User: The target is Immunity protein 8 from Paenibacillaceae.

Target sequence: MLVIKALTKIFEDWGDDIDDFYITYHVDISPKEINGASDLFSFELISPRRLERMVGQGDIIIGRGHIITGDFNEKKLEETLRHIINKCSDGDINKANHNLSKYFRWEMDE

Starting nanobody, numbered sequentially along the chain: QVQLQESGGGLVQAGGSLRLSCAASGNTLSNFVVGWYRQAPGKEREFVAGIGGGITNYADSVKGRFTISRDNAKNTVYLQMNSLKPEDTAVYYCAATDPLRSGFYWGQGTQVTVSS

This is the structural model for those sequences.
């Protein structure tokens, strides 16, 4: 069973309103029974208002690694992450990490 | 493509200071989110500090002692480490992500050893 070992905001940019945000997270994921070793993934949490402004300025965003939500709610984010991670679980950690990389940017994706 | 190279690690006595550098080549870091992580033997990797668009974030264990900064002209991110403690001993890694174009890049790491 895959679990979150750490969830870290490495960058957060807030506008004047609570519905204007762009946050980069790193998430450490490993099997529950494994300690001291994990795989690191990156994703963004972005509000629709911020997304609209960025694409309206001419940016093209490749959507992988972005979670879009109308309000900042860390409990709801964690619940969503657990759901994704559970769906990506596999007895083979390499397959599990491959599944996770469809949603998040995996540190080994060079 | 981005290549990251850390430097500035070394041996220092407790209470001392070091400045780590993360120099980038192949692309500018100005639009990237850049962070420092550290890992000591037998411990989990730990976030230290991050910078994006001039906004900074710190782990509680280093807040007030460490300062992250960026020099866009030199394409380099710095970690100023003051009031160093033996528990700061670790390999320090810089990581950069491009949230617009889906990149994730690591440096090779630099050793920091703080003696009592």
């Amino acid at each position: 069973m895959l679990v979150i070992k750490a969830l870290t905001k490495i960058f957060e940019d807030w506008g004047d309103d609570i519905d204007d945000f762009y946050i980069t997270y790193h998430v450490d994921i490993s099997p529950k029974e494994i300690n001291g070793a994990s795989d690191l993934f990156s994703f963004e949490l972005i509000s629709p208002r911020r997304l609209e402004r960025m694409v309206g300025q001419g940016d093209i965003i490749i959507g992988r690694g972005h979670i879009i939500t109308g309000d900042f709610n860390e409990k709801k984010l964690e619940e969503t992450l657990r759901h994704i991670i559970n769906k990506c679980s596999d007895g083979d950690i390499n397959k599990a990490n491959h599944n996770l990389s469809k949603y998040f940017r995996w540190e080994m994706d060079e | 493509q981005v290549q990251l190279q850390e430097s500035g690690g070394g041996l220092v006595q407790a209470g001392g200071s070091l400045r780590l550098s993360c120099a980038a080549s192949g692309n500018t870091l100005s639009n990237f989110v850049v962070g420092w992580y550290r890992q000591a033997p037998g411990k989990e990797r730990e976030f230290v500090a991050g910078i994006g668009g001039g906004i900074t974030n710190y782990a509680d264990s280093v807040k007030g002692r460490f300062t992250i900064s960026r020099d866009n002209a030199k394409n380099t991110v710095y970690l100023q480490m003051n009031s160093l403690k033996p528990e700061d001993t670790a390999v320090y890694y810089c990581a950069a992500t491009d949230p617009l174009r889906s990149g994730f890049y690591w440096g090779q790491g630099t050793q920091v050893t703080v003696s009592s």

Reply: All structures and outcomes here are computed rather than measured, so any change in binding reflects how a model judges that variant's interface.

User: What does I55G do?

Reply: It outperforms the starting design in silico and is carried forward. In the binder's CDR2, Ile55 lies against the target's Phe11 and Asp13, whereas glycine only grazes Phe11. Lost contact doesn't explain a gain, but glycine may let the loop bend more comfortably.

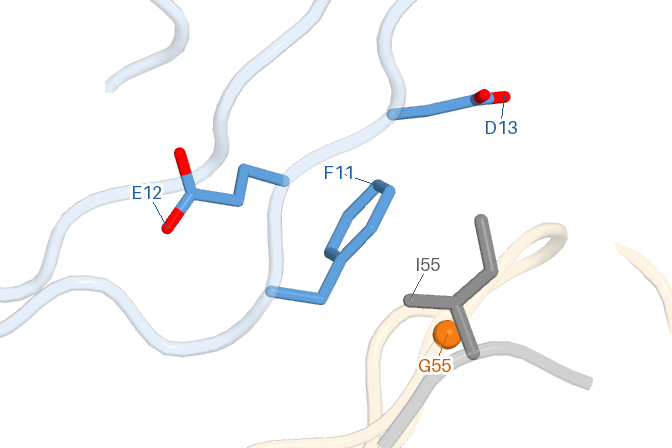
I55G beside the target's Phe11 and Asp13, with the old side chain gray, the new one orange and target residues blue. In every panel, a dashed line is a polar contact in that particular model; some don't hold up in repeat predictions, and the text doesn't count them.

User: And G53W, in the same loop?

Reply: This variant outperforms the best design so far and takes its place. Gly53 hardly reaches the target's Phe11, while tryptophan rests against both Phe11 and Tyr22. Its broad ring probably suits this aromatic patch by covering surface that glycine leaves exposed.

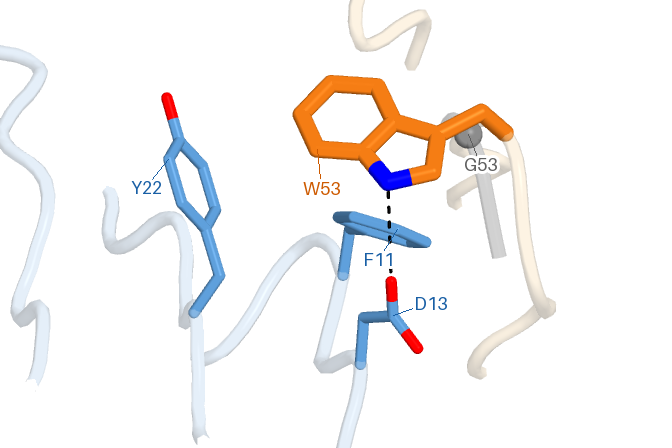
G53W with the target's Phe11, Asp13 and Tyr22.

User: What about T97D+F104Y in CDR3?

Reply: The pair outperforms in silico, so both swaps stay. Thr97 only brushes the target's His26 and Ser42. Aspartate hydrogen-bonds to both, touches Thr24 and forms a salt bridge with Arg105, though it sits near the target's negative Glu44.

Tyr104 keeps most of phenylalanine's contacts, trading the target's Leu40 for a hydrogen bond to His26. Elsewhere, the binder's Arg45 loses its salt bridge to the target's Asp28. The new polar contacts plausibly outweigh the losses, but this variant can't divide the credit between the swaps.

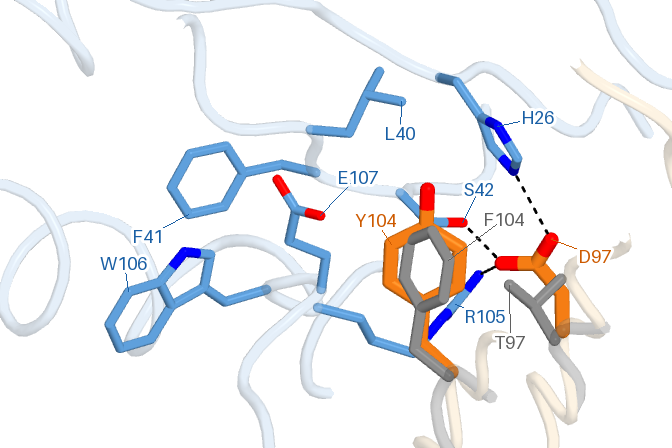
T97D+F104Y near the target's His26, Ser42 and Arg105.

User: How does L100Y fare?

Reply: It underperforms by a wide margin, and leucine stays. In CDR3, Leu100 lies against the target's Asp59 and Ile61, and its backbone hydrogen-bonds to that of Ile62. Tyrosine reaches Met54 and keeps Ile61, but loses Asp59 and the backbone bond. The binder's Trp53 also loses a hydrogen bond to the target's Asp13, suggesting that in this design the ring shifts the fit.

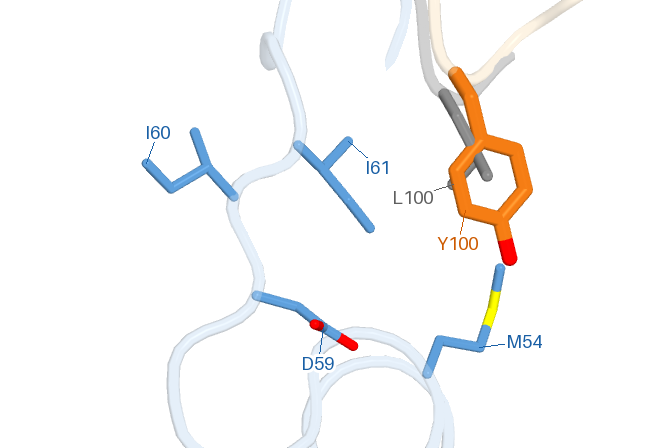
L100Y among the target's Met54, Asp59 and Ile61.

User: What happens with N57G?

Reply: The variant falls far short in silico and is dropped. Asn57, in CDR2, hydrogen-bonds to the backbone of the target's Lys9. Glycine has no side chain to do that, and the model can no longer place the binder reliably. The bond may anchor the loop to that target strand.

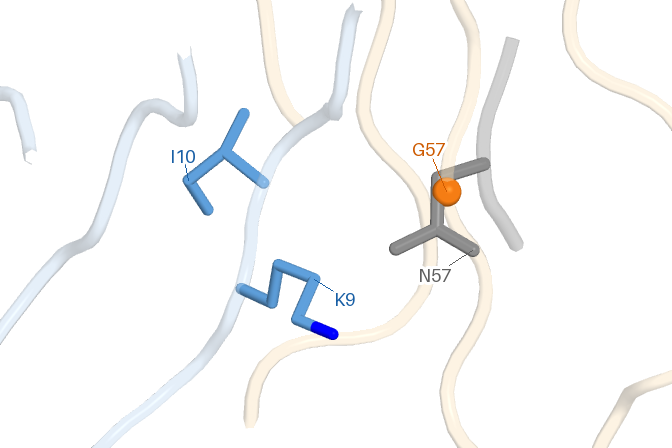
N57G beside the target's Lys9 and Ile10.

User: And G52F?

Reply: It underperforms badly, so Gly52 remains. This CDR2 glycine only skims the target's Phe11, and with phenylalanine no dependable complex emerges. Light contact needn't mean spare room: the ring may crowd the interface or distort the loop.

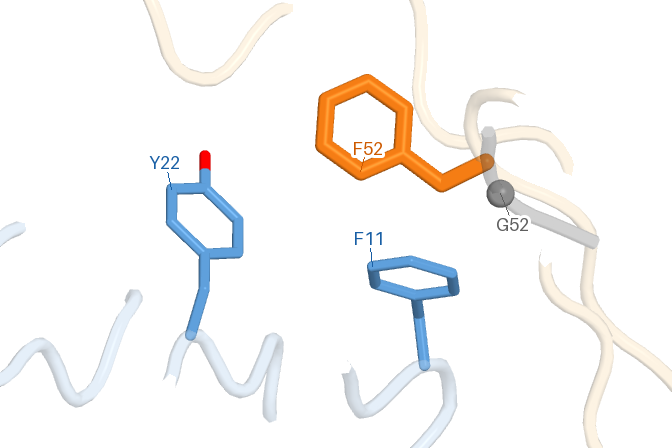
G52F near the target's Phe11 and Tyr22.

User: What does V33Y do in CDR1?

Reply: This swap heavily underperforms the best design so far and is discarded. Val33 nestles against the target's Ile10, Phe11 and Thr24, while tyrosine leaves the binder's position uncertain. A compact hydrophobic side chain probably fills this spot already.

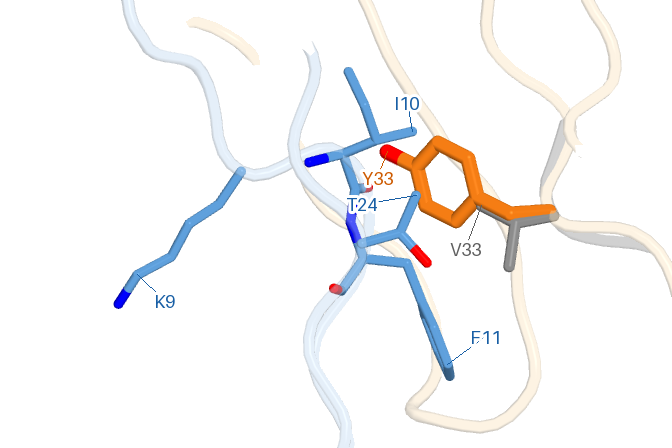
V33Y laid onto the earlier design's pose, by the target's Ile10, Phe11 and Thr24.

User: How about G52P+G54E+S102R?

Reply: Together they underperform severely, and none is kept. The CDR2 glycines lightly touch the target's Phe11, while Ser102 in CDR3 contacts Ile62 and hydrogen-bonds to Arg64. The variant has no trustworthy docking arrangement. Proline could strain CDR2, and arginine could repel the target's Arg64, but no single swap can be blamed.

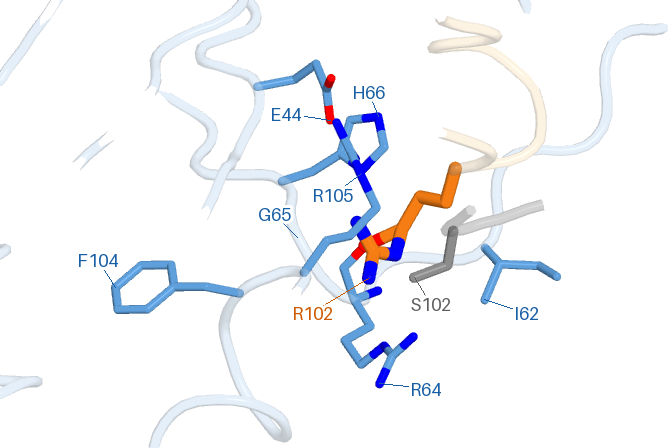
S102R near the target's Ile62, Arg64 and Arg105.

User: What about L100V?

Reply: It comes out about level in silico, so Leu100 stays. The shorter valine gives up contact with the target's Asp59 and Ile61 but preserves the backbone hydrogen bond with Ile62. Alongside L100Y, this suggests that the backbone pairing matters more than leucine's side-chain contacts.

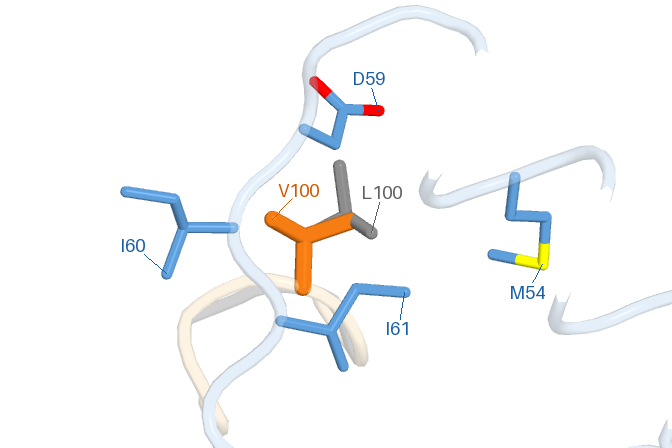
L100V beside the target's Asp59 and Ile61.

User: And Y104R?

Reply: Arginine underperforms sharply and isn't adopted. Tyr104 hydrogen-bonds to the target's His26 and nests among its Phe41, Ser42, Arg105, Trp106 and Glu107. Arginine touches just Leu40 and Arg105. A flexible, positive chain probably fills this site less well than a ring, especially beside another arginine.

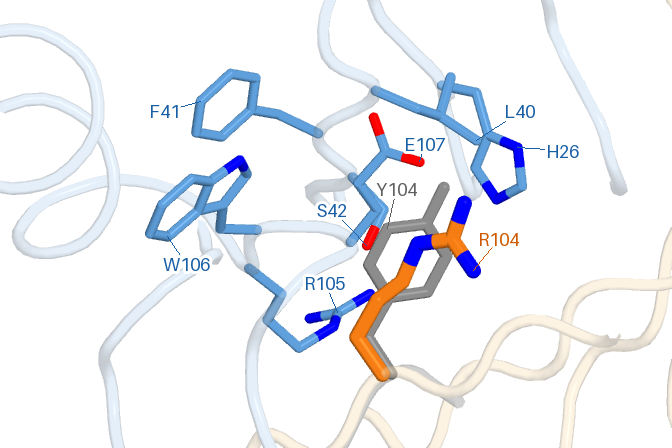
Y104R among the target's His26, Leu40 and Arg105.

User: What happens with G54D+L100Y?

Reply: This combination outperforms the best design so far and replaces it. Tyr100 now adds the target's Met54 while retaining leucine's contacts with Asp59 and Ile61 and the backbone bond to Ile62. In CDR2, Gly54's faint contact with the target's Phe11 gives way to an aspartate near Asp13. The binder's Trp53 now leans on Asp13, and its Tyr104 loses the hydrogen bond to His26.

Since L100Y alone fares so poorly, Asp54 makes the difference when tyrosine is present. Its own contact doesn't explain why, as neighbouring negative charges should repel. It may favor a fit that accommodates the ring.

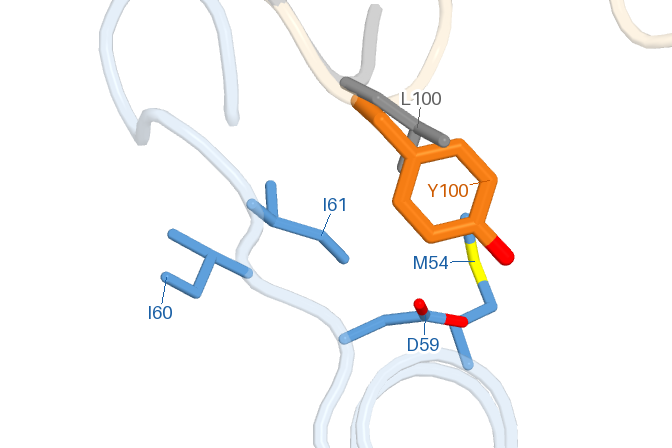
L100Y with the target's Met54, Asp59 and Ile61.

User: What does going back with Y104F do?

Reply: It underperforms in silico, so tyrosine stays. Phenylalanine keeps the target's His26, Ser42 and Glu107 and gains Leu40, but loses Phe41, Arg105 and Trp106. The binder's Tyr37, Trp53 and Asp97 also shed contacts, although its Arg45 and Trp106 regain polar ones. Tyrosine isn't hydrogen-bonded to His26 in this design, so its advantage may lie in how the ring sits.

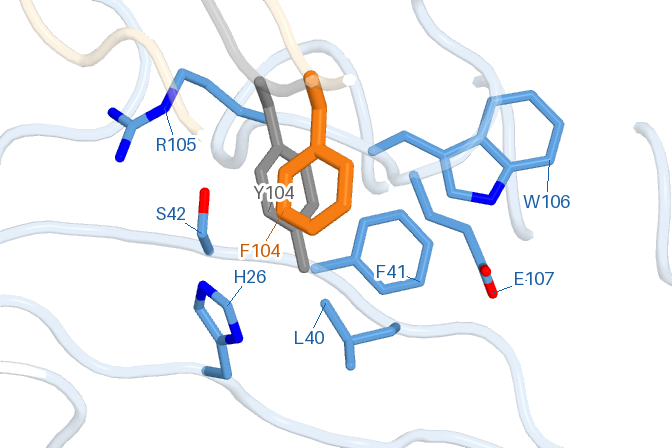
Y104F by the target's His26, Leu40, Phe41 and Arg105.

User: How does G52L+D54I fare?

Reply: It underperforms drastically and is set aside. The binder's Gly52 grazes the target's Phe11 and its Asp54 sits near Asp13, but with both replaced, the model finds no convincing complex. Removing the like charge doesn't rescue the variant. Crowding at position 52 would fit the G52F result, though either swap could be responsible.

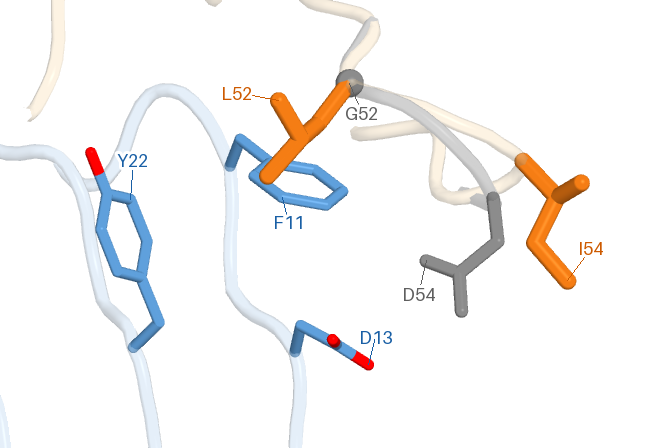
G52L+D54I laid onto the earlier design's pose, near the target's Phe11 and Asp13.

User: And D97E?

Reply: The variant underperforms by a long way, leaving Asp97 in place. Glutamate retains the hydrogen bonds to the target's His26 and Ser42 and the salt bridge with Arg105, but loses Thr24. The binder's Tyr37 also loses the target's Leu40, and its Tyr104 loses Phe41. These changes seem modest for such a drop, but the extra carbon may push neighbouring surfaces apart.

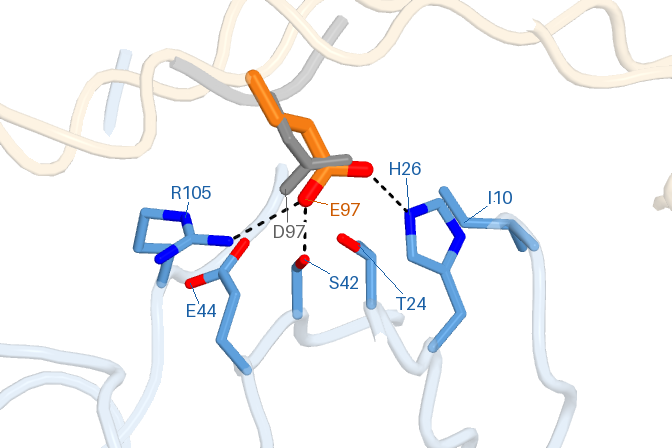
D97E amid the target's Thr24, His26, Ser42 and Arg105.

User: What about R101Y?

Reply: There is little change in silico, and Arg101 is retained. This CDR3 arginine scarcely meets the target's Ile62, whereas tyrosine settles against it. The added contact brings no clear predicted benefit, so the side chain may be peripheral.

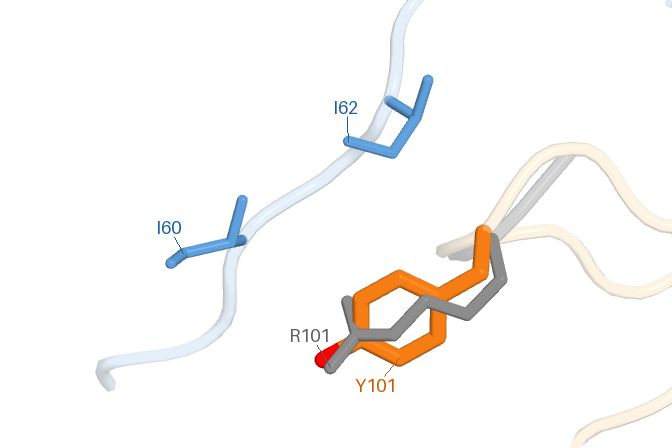
R101Y next to the target's Ile60 and Ile62.

User: What does Y100V+S102F do?

Reply: The pair greatly underperforms, and neither swap survives. Tyr100 covers the target's Met54, Asp59 and Ile61, and Ser102 hydrogen-bonds to Arg64 through both side chain and backbone. With the swaps, the predicted placement becomes unreliable. Valine's earlier tolerance casts suspicion on phenylalanine, which lacks serine's hydroxyl, but that comparison comes from a different design.

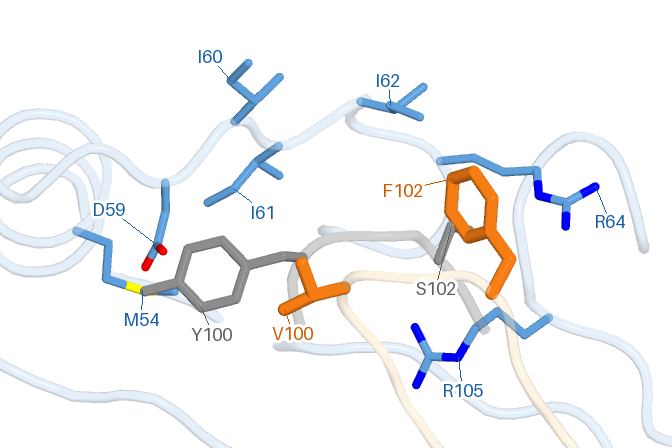
Y100V+S102F near the target's Met54, Ile61, Ile62 and Arg64.

User: And G52Y+N57D?

Reply: In silico it underperforms steeply, so the best design so far stands. Gly52's light touch on the target's Phe11 and Asn57's bond to the Lys9 backbone give way to an unresolved interface. Tyrosine adds bulk, and aspartate lacks the amide that can donate a hydrogen bond. Either might be enough.

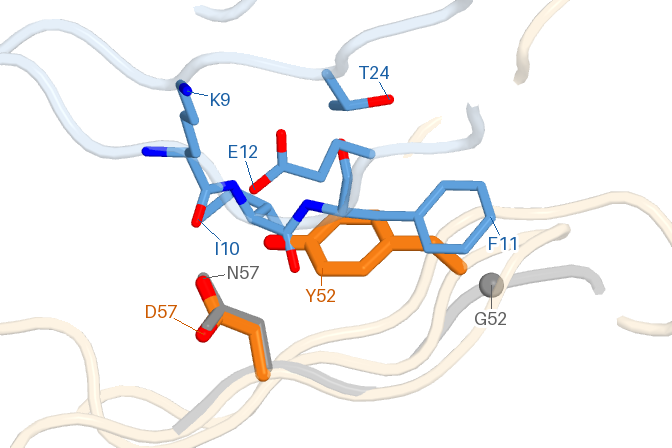
G52Y+N57D laid onto the earlier design's pose, beside the target's Lys9 and Phe11.

User: How about T28S+G35S+Y104F?

Reply: This variant outperforms the best design so far, and all three swaps are kept. In CDR1, neither threonine nor serine at position 28 holds a lasting contact with the target. Gly35 brushes the target's Ile10, and serine also brushes His26. Phe104 again gains the target's Leu40 while losing Phe41, Arg105 and Trp106.

Because Y104F alone underperforms, the gain appears to depend on one or both serines. Their sparse contacts don't explain it, though they might steady the binder's own structure.

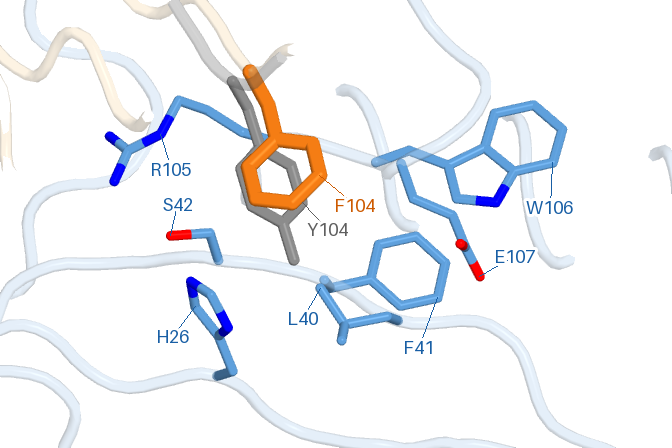
Y104F among the target's His26, Leu40, Ser42 and Glu107.

User: Which design is best overall?

Reply: That last variant, which far outperforms the start in silico and has a confidently modelled interface. It carries T28S+G35S+G53W+G54D+I55G+T97D+L100Y, with position 104 back to phenylalanine.

Final sequence: QVQLQESGGGLVQAGGSLRLSCAASGNSLSNFVVSWYRQAPGKEREFVAGIGWDGTNYADSVKGRFTISRDNAKNTVYLQMNSLKPEDTAVYYCAADDPYRSGFYWGQGTQVTVSS

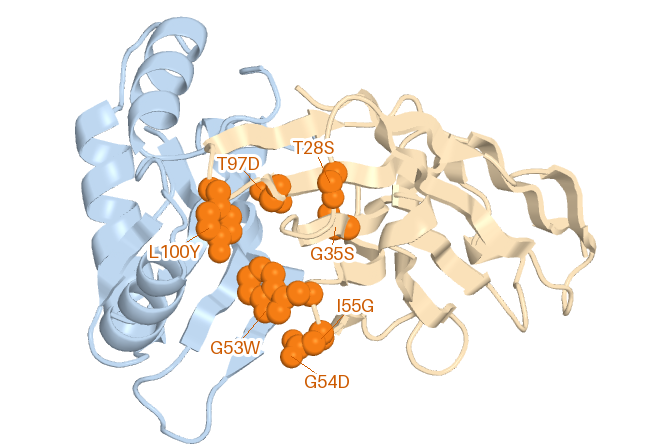
The whole final complex, with the target pale blue, the binder pale orange and side chains that differ from the start as orange spheres.

User: What does this target want from a binder?

Reply: Around the target's Ile10, Phe11 and Tyr22, the predictions favor a compact Val33, an aromatic Trp53 and glycines at binder positions 52 and 55, with Asn57 bonding to the target's Lys9 backbone.

In CDR3, they favor a short acid, Asp97, facing the target's His26, Ser42 and Arg105, and an aromatic ring at 104, with tyrosine or phenylalanine preferred depending on the other swaps. Position 100 appears to need its backbone bond to the target's Ile62, and tyrosine there pays off when Asp54 accompanies it. A small, polar Ser102 engages the target's Arg64.

The binder's framework residues Tyr37, Glu44, Arg45, Phe47 and Trp106 also carry the modelled interface, though no variant tests them.

The predictions disfavor bulk at 33 or 52, removing Asn57's side chain, lengthening Asp97 and putting arginine at 104. Large replacements for Ser102 look risky too, although they appear only in combinations.